The target is a bacterial DUF4160 domain-containing protein.

Target sequence: MDIGPQDRYIKCDIRPLGGRLAVWRTKCRGARIWINEVDHPPPHCHVLLRGQHLKVELWTLRVLKPRGMTLDPIMRACLKEHQEEMLRAWDRVRLLPGA

Starting minibinder sequence: SDPLAEVFDRLEEILSEEEYDLLMKYLGENPEYEVLYDEVEEGKISVDEVVEIFKKVAKKVKAAAS

Modelled complex:
């Protein structure tokens, strides 16, 4: 019935958590970084940093959203260290149609 | 499942691009909301509840910017 040892395991009347899976995730320099199992092109990761959600393009490490935002050098270096790993993870992403 | 991924995916579906950008700026300026990310990963609050909180914040911020 219960599938994990989590203290937060779902009991009979706790609603199941649905949804989005990550094919890859890590934490780096205070950021949570992940790649969705299903997503839109272009290749990008999701970054949660200081309360903000960013999308960062994997080839260039430019911020796709929010528009006009630039990464500080420390975060950019962190993403650079994981860049090859993230690009390999992106090969496993199932693509949604472009917007 | 990844509740953070789901929160942001749902917010992008229900908010306009402008509302989403205003929300992200506001959240960056107001760190008291960061606890919600830990709580949703821990299951102390649902994805639906976090999405509703951030939706209301985004609408309020958008209205103030108009």
């Amino acid at each position: 019935m219960d599938i994990g040892p989590q203290d937060r395991y779902i009991k009979c009347d706790i609603r199941p958590l649905g949804g989005r899976l990550a094919v890859w995730r890590t934490k780096c320099r205070g950021a949570r970084i992940w790649i969705n199992e299903v997503d839109h092109p272009p290749p990008h990761c999701h970054v949660l940093l200081r309360g903000q959600h960013l999308k960062v393009e994997l080839w260039t490490l430019r911020v796709l959203k929010p528009r006009g935002m630039t990464l500080d050098p420390i975060m950019r270096a962190c993403l650079k260290e994981h860049q090859e790993e993230m690009l390999r993870a992106w090969d496993r992403v199932r693509l949604l149609p472009g917007a | 499942s990844d509740p953070l991924a789901e929160v942001f995916d749902r917010l992008e579906e229900i908010l306009s691009e402008e509302e989403y950008d205003l929300l992200m700026k506001y959240l960056g300026e107001n760190p008291e909301y960061e606890v919600l990310y830990d709580e949703v990963e821990e299951g102390k609050i649902s994805v639906d509840e976090v999405v509703e909180i951030f939706k209301k914040v985004a609408k309020k911020v958008k209205a103030a910017a108009s």

All the structures and binding effects described here come from computation, and none has been measured.

The first trial is Met24→Ile, which as a variant of the starting design is predicted to be a weaker binder. Met24 sits on the binder's second helix and packs against Gln52 and His53, on a strand of the target. With isoleucine there, no reliable bound arrangement emerges, so the new contacts are unknown. Both side chains are hydrophobic, but methionine is long and flexible while isoleucine branches close to the backbone and may lack the reach. The starting design remains the parent, the best design so far and the one on which the next swap is made.

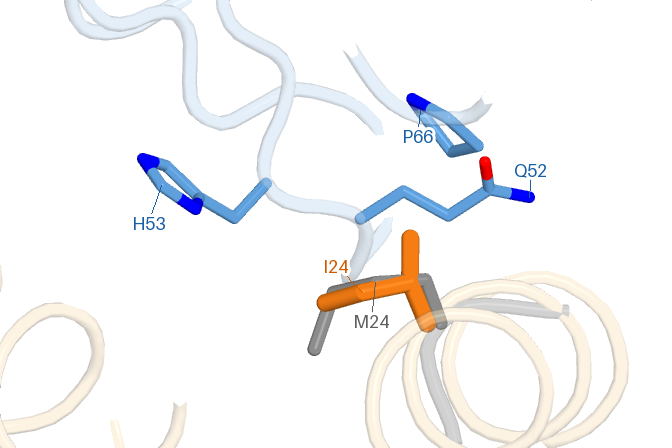
Met24→Ile laid onto the parent's pose near the target's Gln52, His53 and Pro66, with the old side chain in gray, the new one in orange and target residues in blue. Only one of the repeated predictions is pictured each time, with dashes for its possible hydrogen bonds; the discussion ignores those that don't recur across predictions.

When Glu41→Gly is introduced, the predicted complex is much weaker. In the parent, Glu41 extends from the third helix to form a salt bridge with the target's Arg32. Glycine has no side chain to offer the arginine, and its flexibility tends to destabilize helices. Either cost could explain why this variant cannot be placed on the target with confidence.

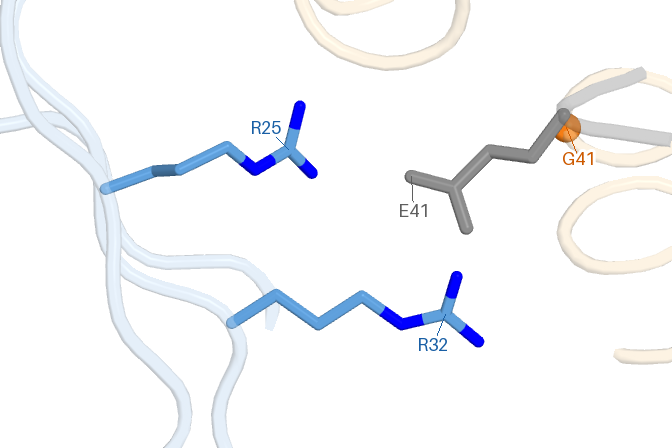
Glu41→Gly laid onto the parent's pose, with the target's Arg25 and Arg32.

Were the binder to take on Tyr37→Asp, the expected result would be a large loss of binding. Tyr37, also on the third helix, lies against the target's Leu48 and Gly51 and hydrogen bonds to the backbone of that glycine. Tyrosine suits such a spot because it combines a broad ring with a polar tip. The aspartate variant has no dependable pose, probably because a short, charged side chain can neither cover the leucine nor reach the same backbone.

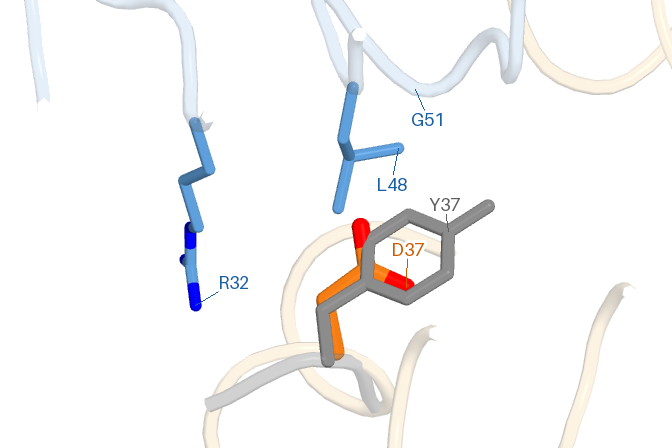
Tyr37→Asp overlaid on the parent's pose, beside the target's Arg32, Leu48 and Gly51.

Incorporating Glu6→Tyr reduces predicted affinity. Glu6, on the first helix, rests against Gly19 in a target loop, and with tyrosine in its place the binding mode becomes uncertain. Such a modest contact says little about why. One possibility is that a negative charge is useful near the target's Arg20, the next residue along that loop.

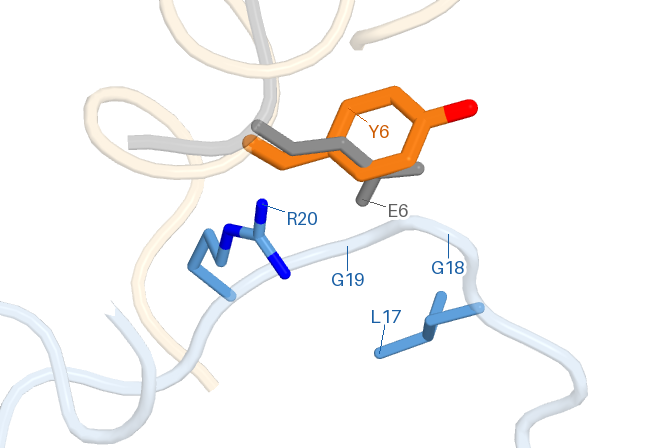
Glu6→Tyr next to the target's Leu17, Gly18, Gly19 and Arg20.

The next trial tries Glu12→Met, and modelled binding drops sharply. The parent's Glu12, further along the first helix, forms a salt bridge with the target's Lys55. Methionine is of similar length but carries no charge, and the variant finds no convincing pose. The likely lesson is that the lysine needs an acidic partner, and filling the space is not enough.

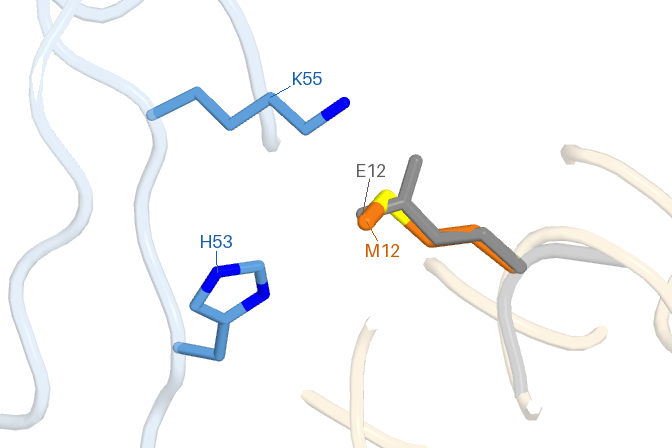
Glu12→Met laid onto the parent's pose, near the target's His53 and Lys55.

If Lys25→Asn is introduced, the predicted verdict is impaired binding. Lys25, on the second helix, has no lasting contact with the target, and the variant's placement is too uncertain to show any, so the contacts leave this result unexplained. Asparagine is less comfortable in a helix than lysine, which might unsettle the neighboring binder residue Met24.

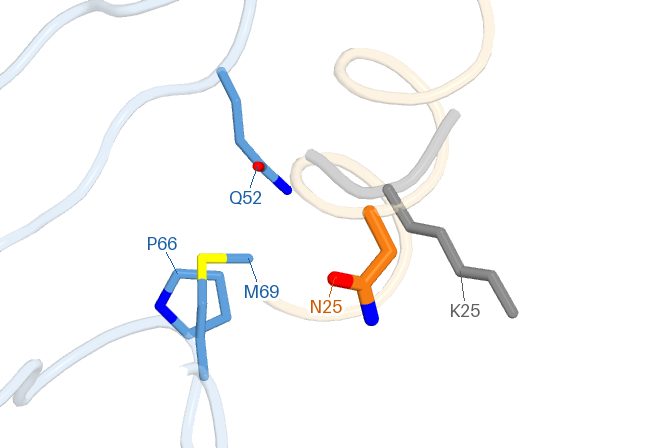
Lys25→Asn with the target's Gln52, Pro66 and Met69.

As a variant of the parent, Glu17→Ala is expected to bind more weakly. Glu17 lies near the start of the second helix, where it pairs with Arg67 on a target loop. Alanine is a good helix former but cannot make a salt bridge, so the missing charge pair is the natural suspect. The variant yields no trustworthy complex in which to check.

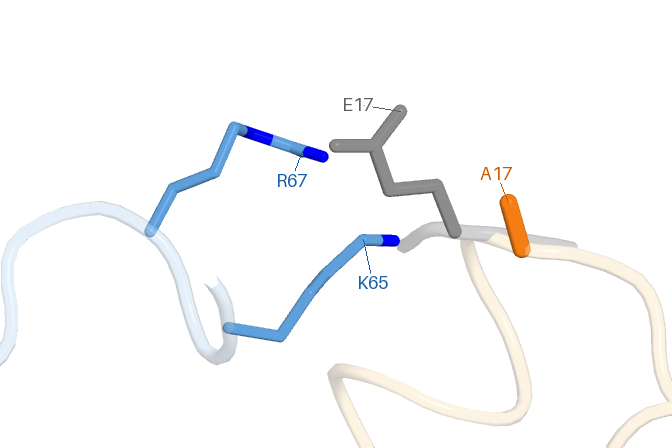
Glu17→Ala beside the target's Lys65 and Arg67.

When Asp2→Glu is introduced, the modelled complex is far weaker. Asp2 sits in the loop before the binder's first helix. Its backbone hydrogen bonds to the backbone of the target's Arg20, it packs against the target's Leu21, and its carboxylate forms a salt bridge with the target's Arg25. Glutamate keeps the charge and adds just one methylene, yet no clear pose survives. With the backbone pinned to the target, the extra length may put the carboxylate in the wrong place.

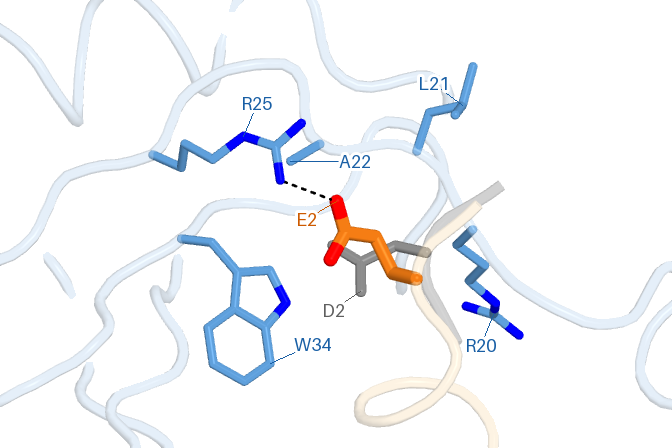
Asp2→Glu among the target's Arg20, Leu21, Ala22, Arg25 and Trp34.

Were the binder to adopt Leu4→Gln, the prediction would be a severe loss of binding. Leu4, on the first helix, meets the target's Leu48, which the binder's Phe8 and Tyr37 also touch. Glutamine brings a polar amide into this hydrophobic cluster, and the variant has no well-defined position on the target. Burying an amide without hydrogen-bond partners is costly, and that is plausibly the trouble here.

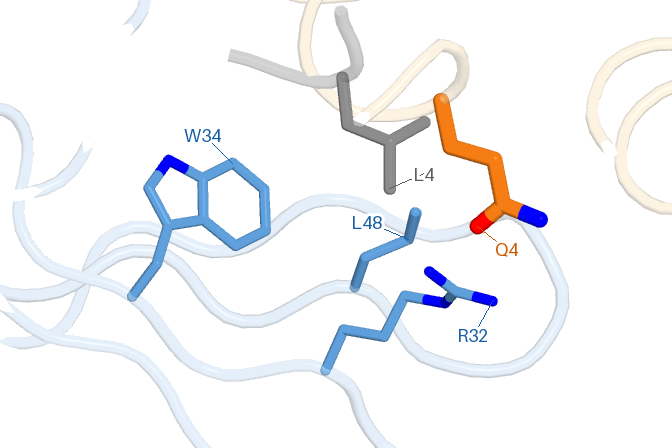
Leu4→Gln facing the target's Arg32, Trp34 and Leu48.

Incorporating Glu12→Asp greatly boosts predicted affinity. Where glutamate pairs with the target's Lys55 alone, aspartate keeps that salt bridge and also engages the target's Lys65. Contacts appear elsewhere too: the binder's Leu4 packs against the target's Arg32, its Asp9 hydrogen bonds to the target's Asn36, and its Tyr20 hydrogen bonds to the backbone of the target's His53.

The shorter side chain seems to hold its charge where both lysines can use it, perhaps letting the whole binder settle more snugly. Together with the methionine result, this suggests that position 12 needs a negative charge and that its placement matters. The Asp12 design becomes the parent.

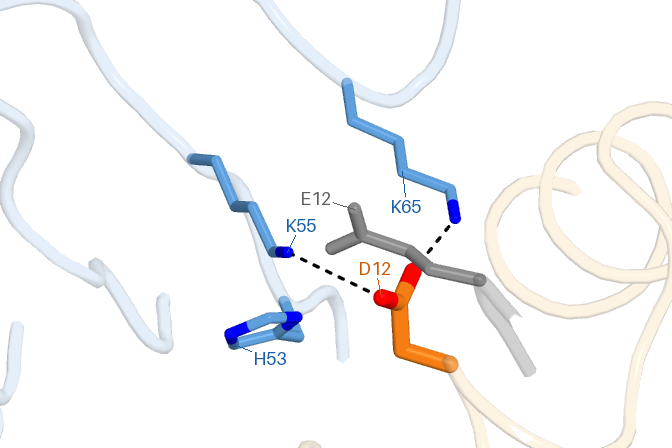
Glu12→Asp with the target's His53, Lys55 and Lys65.

Ala5→Ser is tried on this new parent, and binding falls in the model. Ala5, on the first helix, packs against the target's Arg20 and Trp34. Serine trades that packing for a hydrogen bond to the target's Asn36, while the binder's Met24 loses a backbone hydrogen bond with the target's Gln52. A new hydrogen bond need not be a net gain, since a hydroxyl must give up water to form it. A plain methyl group appears to suit the tryptophan better.

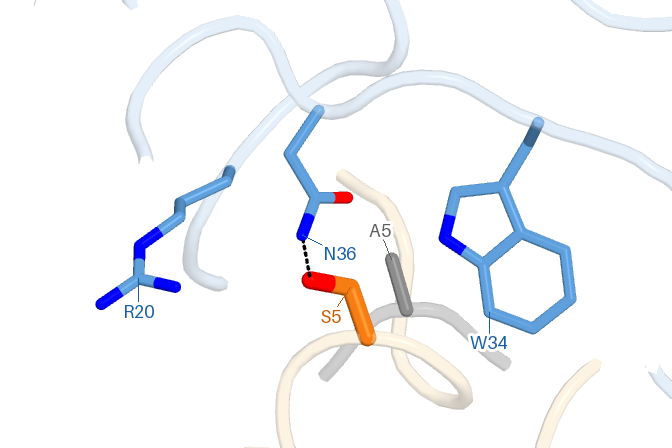
Ala5→Ser near the target's Arg20, Trp34 and Asn36.

If Met24→Ile is introduced alongside Asp12, the computed verdict is a major impairment. In this parent, Met24 packs against the target's Pro66 as well as Gln52 and His53, and makes the backbone hydrogen bond with Gln52. Isoleucine again leaves the pose unresolved. The penalty is larger than in the starting design, perhaps because methionine now has more to lose.

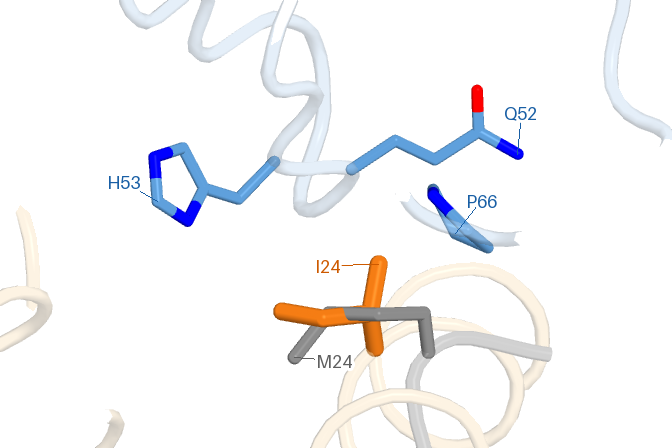
Met24→Ile beside the target's Gln52, His53 and Pro66.

As a variant of the parent, Glu41→Phe is predicted to be a far weaker binder. Glu41 now forms salt bridges with the target's Arg25 and Arg32, and replacing it with phenylalanine leaves no credible pose. Aromatic rings can stack against arginine, but there is no sign of that compensating here. Since tiny glycine and bulky phenylalanine both fare badly, the lost negative charge is the simplest shared explanation.

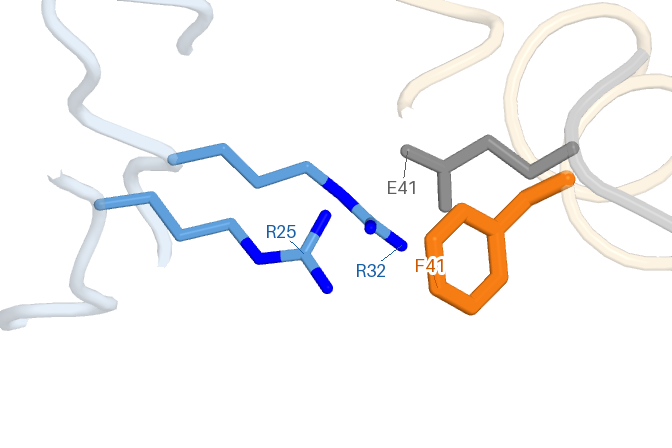
Glu41→Phe with the target's Arg25 and Arg32.

When Glu6→Arg is introduced, the complex is expected to be weaker. Glu6 only grazes the target's Gly18 and Arg20 in this parent, and the new arginine just brushes Arg20. The clearer changes lie elsewhere, as the binder's Ala5 comes away from the target's Arg20 and its Met24 loses the backbone hydrogen bond with the target's Gln52. Tyrosine and arginine both remove an acid and add bulk beside the same target loop, so either charge or crowding could be responsible.

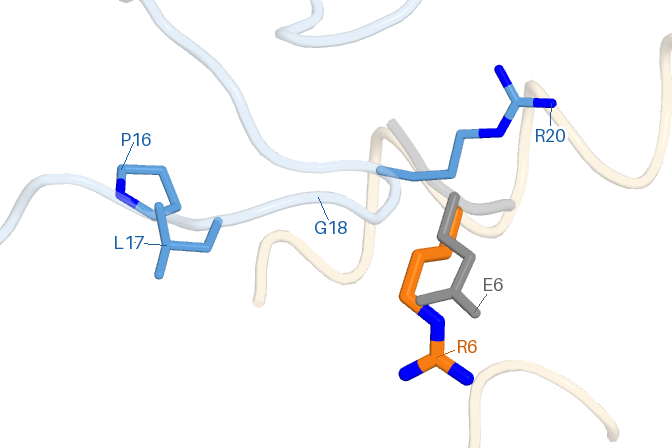
Glu6→Arg alongside the target's Pro16, Leu17, Gly18 and Arg20.

Were the binder to take on Pro31→Leu, the modelled result would be a large loss of binding. Pro31 has no steady contact with the target, whereas leucine packs against the target's Arg50, so a simple loss of contact at this position is not the cause. Proline sits at the start of the third helix, where its rigid ring may help set the path of the backbone. Removing it could disturb the helix that carries the binder's Tyr37 and Glu41.

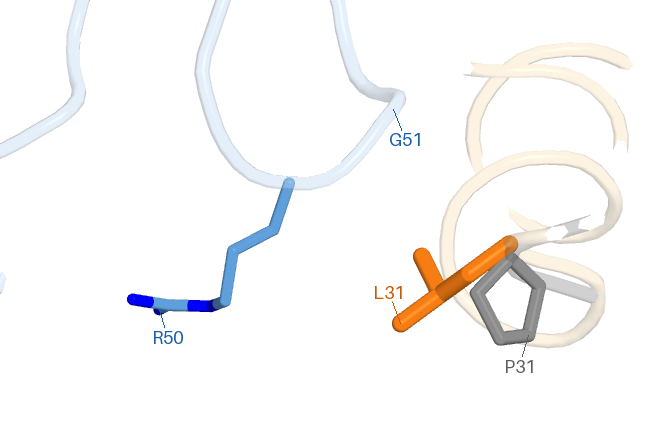
Pro31→Leu near the target's Arg50 and Gly51.

Incorporating Glu18→Tyr cuts predicted affinity steeply. Glu18, on the second helix, makes only glancing contact with the target's Arg67, and tyrosine makes no persistent contact at all. The binder's nearby Asp21 also stops packing against that arginine. These are small changes for so large an effect, but the binder's Glu17, Glu18 and Asp21 may work together as an acidic patch that holds the arginine in place.

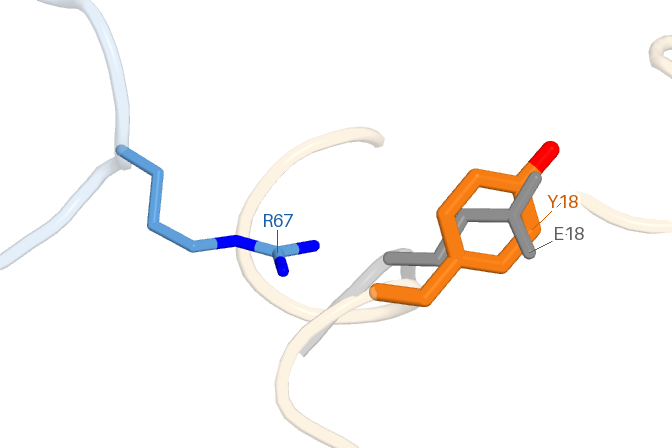
Glu18→Tyr with the target's Arg67.

Glu49→Gln is tried next, and modelled binding rises. The position is on the fourth helix, and neither glutamate nor glutamine stays in contact with the target, so the interface contacts do not account for the gain. The swap removes a negative charge while keeping much the same shape, which might ease repulsion within this very acidic binder. Gln49 joins Asp12 in the parent.

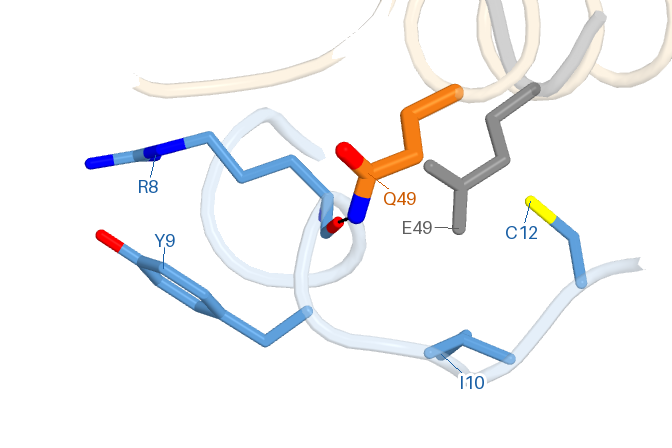
Glu49→Gln shown with the target's Arg8, Tyr9, Ile10 and Cys12.

If Met24→Ile is introduced into this updated parent, the predicted verdict is heavily impaired binding. Methionine still lies against the target's Gln52, His53 and Pro66 and keeps its backbone hydrogen bond with Gln52, while the isoleucine variant once more lacks a reliable pose. The same direction in each background supports the idea that this spot selects for side-chain shape as well as hydrophobicity.

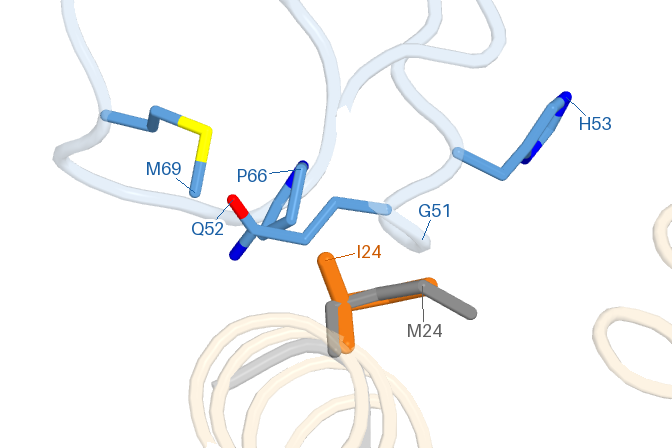
Met24→Ile laid onto the parent's pose, with the target's Gly51, Gln52, His53, Pro66 and Met69.

As a variant of the same parent, Ala5→Ser is computed to be a weaker binder. Serine again gives up alanine's packing on the target's Trp34 and hydrogen bonds to the target's Asn36. This time the binder's Asp9 loses its own hydrogen bond to that asparagine. The serine may simply be taking over a partner that was already satisfied, while the hydrophobic contact goes unreplaced.

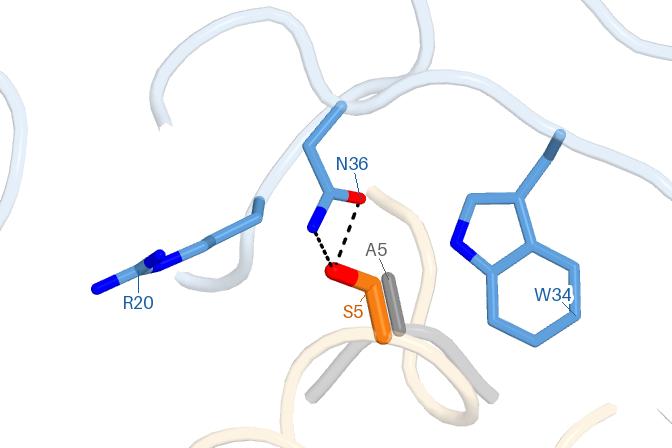
Ala5→Ser with the target's Arg20, Trp34 and Asn36.

The best design overall carries Glu12→Asp and Glu49→Gln. It is predicted to bind far better than the starting design, and its interface is modelled with confidence.

Final minibinder sequence: SDPLAEVFDRLDEILSEEEYDLLMKYLGENPEYEVLYDEVEEGKISVDQVVEIFKKVAKKVKAAAS

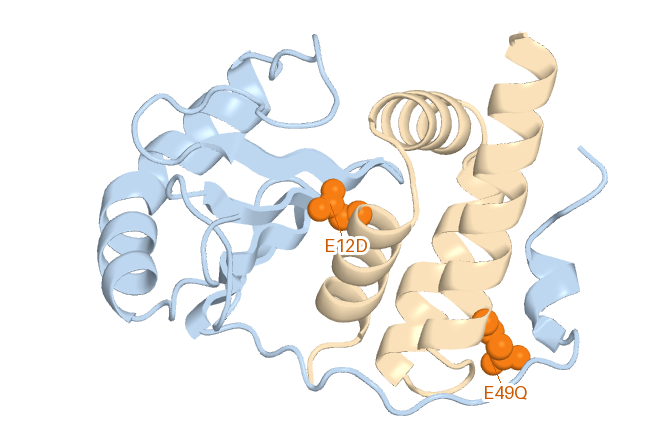
The whole final complex, with the target in pale blue, the binder in pale orange and the side chains that differ from the start as orange spheres.

For this target, the predictions favor a hydrophobic center surrounded by well-placed acids. At the center, the binder's Leu4, Ala5, Phe8 and Tyr37 cover the target's Trp34 and Leu48, with a nonpolar side chain preferred at position 4, a small nonpolar one at 5 and tyrosine at 37. Next to them, a flexible methionine at binder position 24 fits against the target's Gln52, His53 and Pro66. The binder's Tyr20 and Asp9 add hydrogen bonds to the target's His53 and Asn36 respectively, though these two positions, like Phe8, are untested.

Around the edge, the predictions favor short aspartates at binder position 2, for the target's Arg25, and at position 12, for its Lys55 and Lys65. The binder's Glu17 and Asp21 pair with the target's Arg67, and its Asp38 with the target's Arg32. Glutamate is also preferred at binder position 41, although its salt bridges are not evident in the final model, and at the more peripheral positions 6 and 18.

The swaps to avoid, by these predictions, are those that remove or lengthen the acids facing the target, put polar groups in the hydrophobic center, or replace Met24 with branched isoleucine. Positions with no steady contact matter too: the models favor keeping the binder's Lys25 and Pro31, and prefer neutral glutamine at position 49.